The surface of the target that this nanobody covers is a compact patch built from helix, strand and loop. It is rich in lysine and arginine, with a few acidic residues and one exposed phenylalanine among them. The target is the ribonuclease P protein component from a Syntrophomonadaceae bacterium; in bacteria, this protein assists the RNA that trims precursor tRNAs. All structures and binding effects described here come from computational prediction; none has been measured at the bench.

Target sequence: MLFQTIQKKKDFNFVYKKGRKQVGKLMVIYAVKNGLDNNRYGIIASKKVGNAVIRNRAKRRLRAFICRNEGVIKNGFDVIIIARANIITGPFKEIENEGLGLMKRVGL
Starting nanobody: QVQLQESGGGLVQPGGSLRLSCAASGSTFSDLHMGWYRQAPGKQRELVAAITVTGSTGYADSVKGRFTISRDNAKNTVYLQMNSLKPEDTAVYYCTAEHYLTGRRYWGQGTQVTVSS

Residues are numbered sequentially along each chain. In the starting model, three nanobody loops share the work. From CDR1, H33 hydrogen-bonds to the backbone of target K33 and lies against N34 and G35. In CDR2, V53 rests on target F14, while T54 and S56 hydrogen-bond to D11; the backbone of T54 also reaches K10. In CDR3, E98 forms a salt bridge with K33, and Y100 covers F14, K18 and V32. Framework residue L47 touches D37.

### Variant 1: V53I

Replacing V53 in CDR2 with isoleucine leaves computed binding about level, so the starting design remains the running best. Both side chains sit on target F14. Isoleucine adds only one carbon to an already greasy contact, which probably explains the small effect. Nearby, T52 now touches L36.

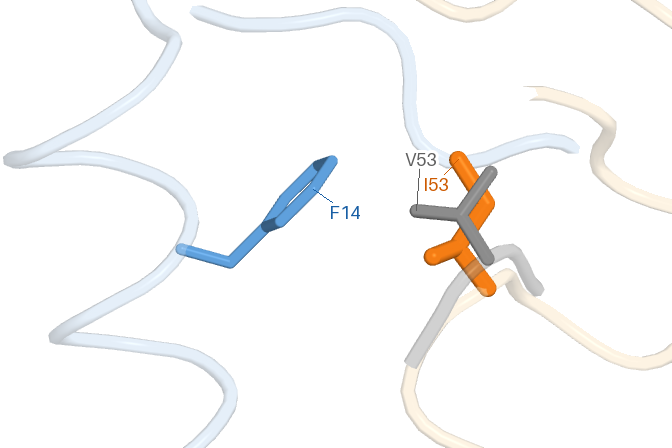
V53I in CDR2, with the old side chain gray, the new one orange and target F14 blue. The close-ups each come from a single predicted structure, whose polar contacts are dashed; the text goes by what most predictions agree on, which may be fewer bonds.

### Variant 2: S56G

With S56 at the end of CDR2 replaced by glycine, predicted binding is weaker, and the starting design is kept. Serine hydrogen-bonds to target D11; glycine has no side chain to do so and makes no lasting contact. In CDR3, E98 also loses its packing on K33 and its bond to the backbone of G35. The missing hydroxyl is the likeliest cause.

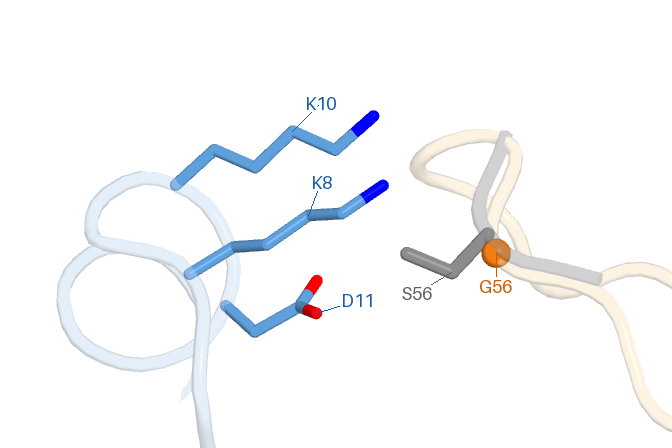
S56G in CDR2, beside target residues K8, K10 and D11.

### Variant 3: L101D

Computed binding goes up when L101 in CDR3 becomes aspartate, and this variant becomes the running best. Leucine only grazes K18 and R20 of the target, whereas D101 forms a salt bridge with R20. A polar side chain presumably suits this basic corner better than a greasy one. The gain comes despite the loss of the salt bridge between E98 and K33; T52 also picks up contact with L36.

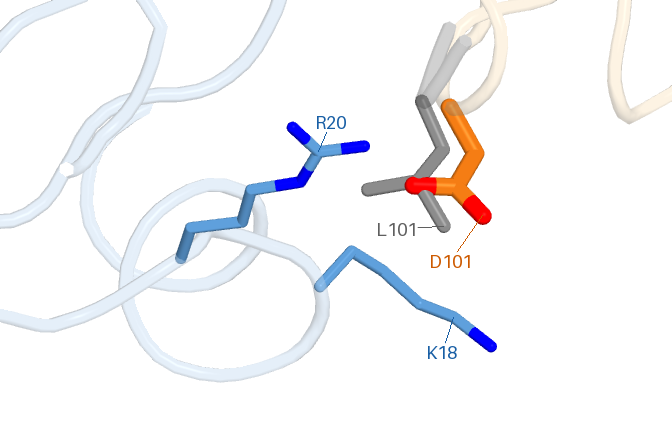
L101D in CDR3, near target residues K18 and R20.

### Variant 4: Y100F

Trading Y100 in CDR3 for phenylalanine, which removes only the hydroxyl, brings no real change in predicted affinity. The L101D design stays the running best. Tyrosine lies on target F14 and K18; phenylalanine covers both and touches V32 as well. The aromatic ring, present in both, seems to be what counts.

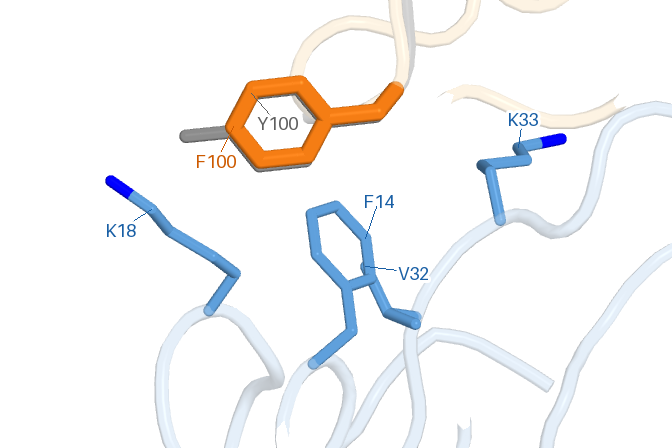
Y100F in CDR3, with target residues F14, K18, V32 and K33.

### Variant 5: Y100S

At the same position, serine makes the modelled interaction much weaker, and the running best is unchanged. The small side chain barely reaches F14 and leaves K18 uncovered. D101 switches its salt bridge from R20 to K18, E98 regains its own with K33, and H33 loses its packing on K33. The new charge pairs evidently don't make up for the lost ring, a reading that fits phenylalanine's neutral result.

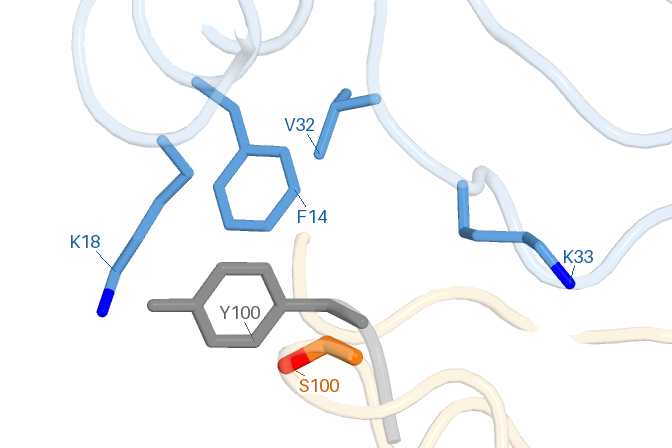
Y100S in CDR3, with target residues F14, K18, V32 and K33.

### Variant 6: V53T

Predicted affinity decreases when V53 is replaced by threonine, so the running best stands. Threonine is close to valine in size and still rests on F14, so the listed contacts show no difference. The likeliest reason is polarity: a hydroxyl is a poorer partner than a methyl group for a phenylalanine ring.

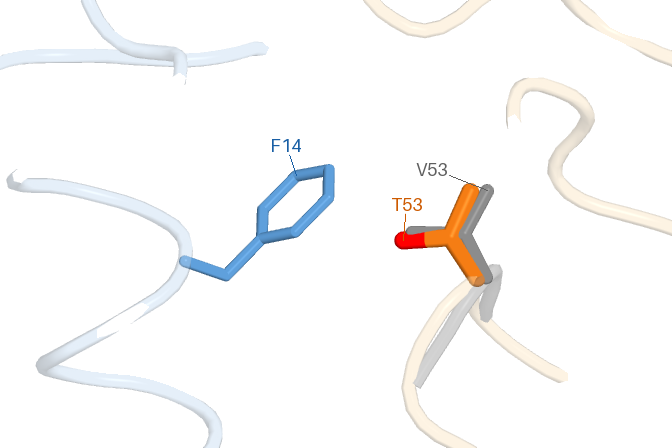
V53T in CDR2, against target F14.

### Variant 7: V53I

Tried now beside D101, the isoleucine replacement at position 53 gives stronger predicted binding and is carried forward, making L101D plus V53I the running best. The side chain still packs on F14, just as valine did. A larger greasy surface is a reasonable explanation, but the contacts don't show why the same replacement was neutral in the starting design.

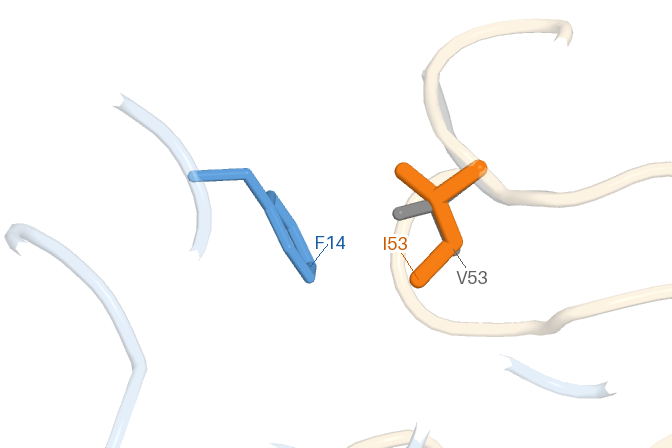
V53I in CDR2, against target F14.

### Variant 8: D101N

Asparagine in place of D101 leaves the modelled interaction essentially as strong as before, and the running best keeps its aspartate. The salt bridge to target R20 disappears, and N101 only brushes that arginine. Since the uncharged amide does about as well, polarity at this position may matter more than a full negative charge.

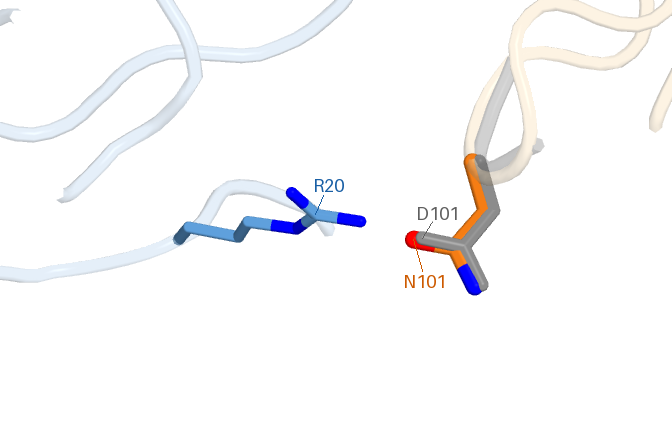
D101N in CDR3, beside target R20.

### Variant 9: T52H

Computed binding rises when T52, at the start of CDR2, is replaced by histidine; the variant becomes the running best. Threonine touches target L36, while H52 turns to D11 and F14. Its ring is both aromatic and polar, which plausibly suits a phenylalanine next to an acid. Other contacts shift too: framework Y37 hydrogen-bonds to D37, and E98 recovers its salt bridge with K33 and packs on G35. H33 loses its packing on K33, and S56 a hydrogen bond to R40. How much each shift contributes can't be separated.

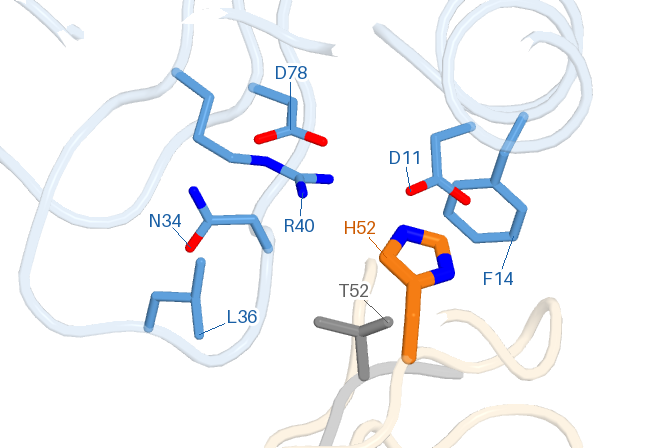
T52H in CDR2, with target residues D11, F14, N34, L36, R40 and D78.

### Variant 10: G55S

Giving G55 in CDR2 a serine side chain makes almost no difference to predicted affinity, and the running best is retained. Glycine scarcely meets target K10, and serine does no more. With so little contact either way, a flat result is unsurprising.

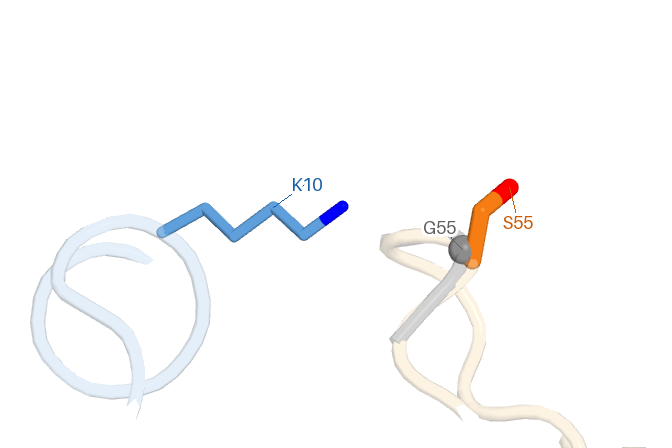
G55S in CDR2, near target K10.

### Variant 11: G55A

Alanine at position 55 is likewise neutral in computed binding, leaving the running best in place. It too only skims K10. The added methyl group appears to find neither a clash nor a useful partner.

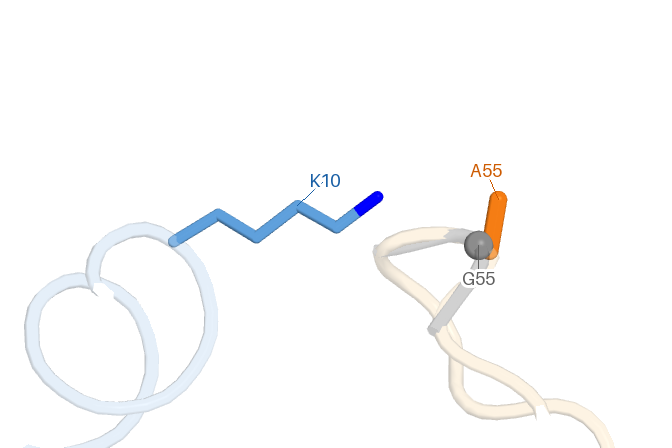
G55A in CDR2, near target K10.

### Variant 12: E98R

Swapping E98 in CDR3 for arginine reverses its charge, yet predicted binding holds steady and the running best is kept. Glutamate pairs with target K33 and hydrogen-bonds to the backbone of G35. Arginine gives up that salt bridge but still packs on K33, and hydrogen-bonds to the backbones of N34 and G76 instead. These new bonds may offset the lost charge pair. The backbone of D101 also gains a hydrogen bond to K33.

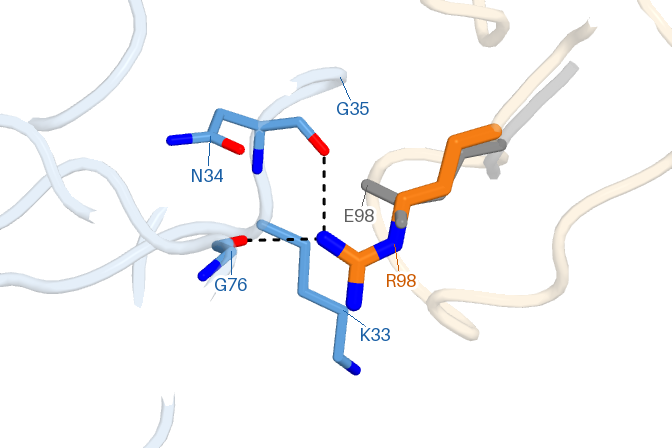
E98R in CDR3, with target residues K33, N34, G35 and G76.

### Variant 13: T54D

Aspartate in place of T54 in CDR2 causes a sharp drop in predicted binding, and the running best is unchanged. Threonine packs on K10 and F14, hydrogen-bonds to D11, and bonds to K10 through its backbone. For the aspartate variant, the model settles on no reliable arrangement, so its contacts can't be read. Repulsion between two acids, D54 and target D11, is a likely contributor.

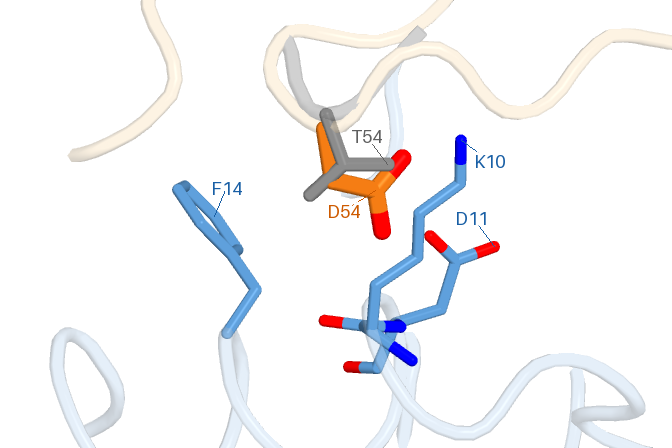
T54D in CDR2, laid onto the earlier design's pose, with target residues K10, D11 and F14.

### Variant 14: Y100F

In the newer background, phenylalanine at position 100 once more leaves the modelled interaction about as strong, and Y100 stays in the running best. The ring keeps its place on F14 and K18 but no longer touches V32. This agrees with the idea that the hydroxyl adds little here.

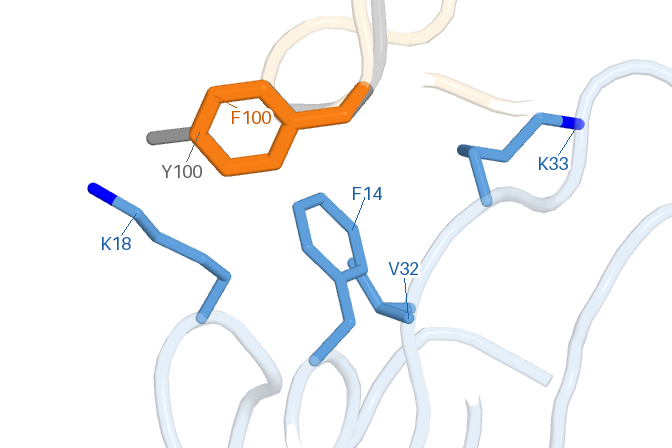
Y100F in CDR3, with target residues F14, K18, V32 and K33.

### Variant 15: H33Y

Tyrosine for H33 in CDR1 produces no clear shift in computed binding, so the running best keeps histidine. Both side chains hydrogen-bond to the backbone of K33 and pack on N34 and G35; tyrosine also covers the K33 side chain. Around it, E98 loses its salt bridge with K33, while R105 leaves the backbone of G35 for that of L36 and pairs with D37. Keeping the main contacts probably accounts for the level result.

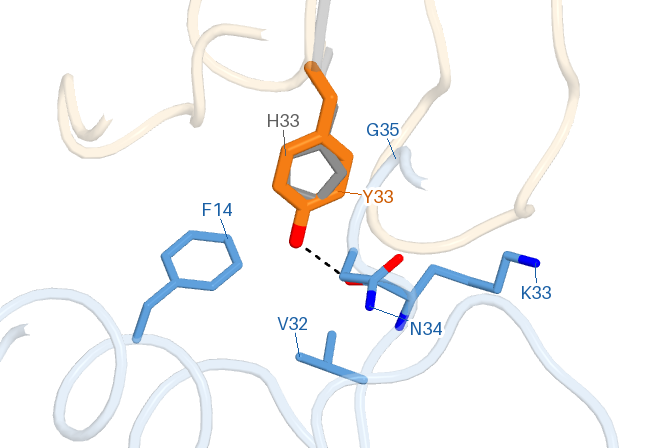
H33Y in CDR1, with target residues F14, V32, K33, N34 and G35.

### Variant 16: I53W

Predicted binding is far weaker with tryptophan at position 53, and the running best keeps I53. Isoleucine sits neatly on target F14, but the model finds no dependable placement for the tryptophan variant. Its bulk is probably too much for the space beside F14.

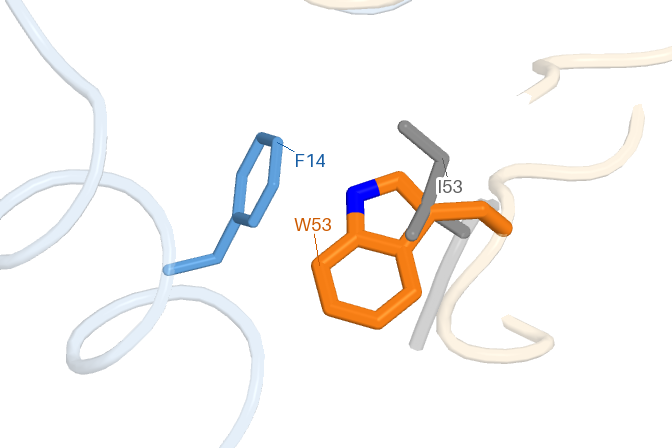
I53W in CDR2, against target F14.

### Variant 17: S56V

Replacing S56 with valine sends predicted affinity down steeply, and the running best holds. Serine hydrogen-bonds to target D11, which valine's hydrocarbon side chain cannot do. No trustworthy pose emerges for this variant. An unsatisfied acid facing a greasy group is a plausible reason, in keeping with the weaker result for glycine.

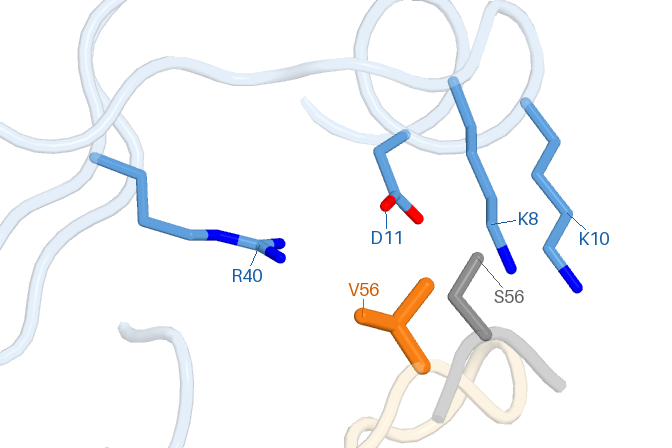
S56V in CDR2, with target residues K8, K10, D11 and R40.

### Variant 18: G55Q

Glutamine at position 55 leaves predicted binding roughly where it was, and the running best keeps glycine. Even this longer, polar side chain does little more than graze K10. The site seems to tolerate size without rewarding it.

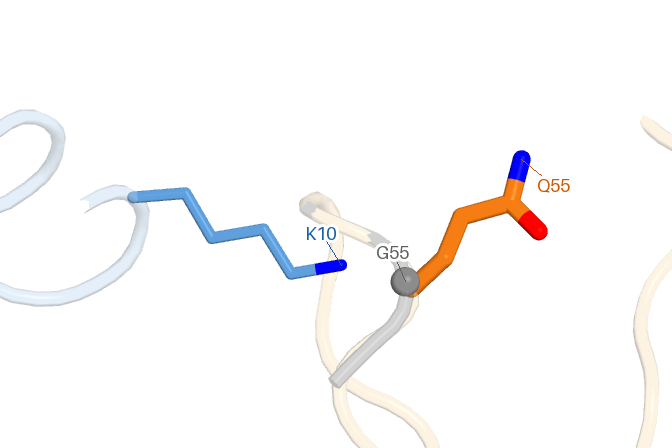
G55Q in CDR2, near target K10.

### Variant 19: E98W

The modelled interaction becomes much weaker when E98 is replaced by tryptophan, so the running best remains as it was. W98 still packs on K33 and G35, but the salt bridge to K33 and the hydrogen bond to the backbone of G35 are gone. R105 loses its bond to that backbone as well. Packing alone seems not to replace the polar contacts, which both glutamate and arginine can make.

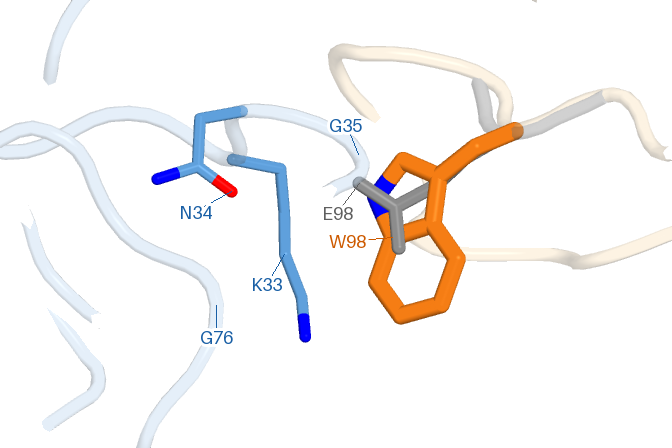
E98W in CDR3, with target residues K33, N34, G35 and G76.

### The final design

The overall best carries T52H, V53I and L101D, and its predicted binding is far stronger than that of the starting nanobody.

Final nanobody: QVQLQESGGGLVQPGGSLRLSCAASGSTFSDLHMGWYRQAPGKQRELVAAIHITGSTGYADSVKGRFTISRDNAKNTVYLQMNSLKPEDTAVYYCTAEHYDTGRRYWGQGTQVTVSS

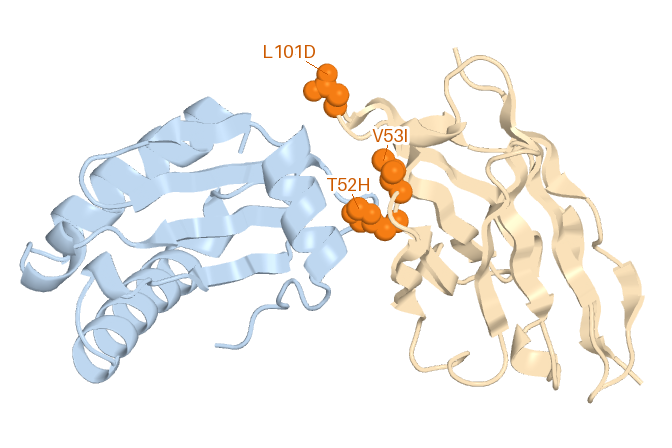
The whole final complex, with the target pale blue, the binder pale orange and the side chains that differ from the start shown as orange spheres.

### What this target wants from a binder

The predictions favor a greasy, aromatic center with polar contacts around it. Target F14 is the center. Position 100 needs an aromatic ring over it: tyrosine and phenylalanine serve equally well, while serine is far too small. Position 53 favors a mid-sized aliphatic side chain. Isoleucine helps beside D101 but not in the starting design, threonine is weaker, and tryptophan is to be avoided.

Around D11, the predictions favor hydrogen-bonding side chains without negative charge. Serine at 56 outdoes glycine and valine, threonine at 54 is strongly preferred to aspartate, and histidine at 52 improves on threonine, though other contacts moved with it.

Along K33 to G35, position 98 wants a side chain that can form polar bonds. Glutamate and arginine both manage, but tryptophan does not. Position 33 accepts histidine or tyrosine, both of which bond to the K33 backbone. Near R20, a polar residue at 101 is favored over leucine, and a full charge seems optional. Position 55 matters little, so effort is better spent elsewhere.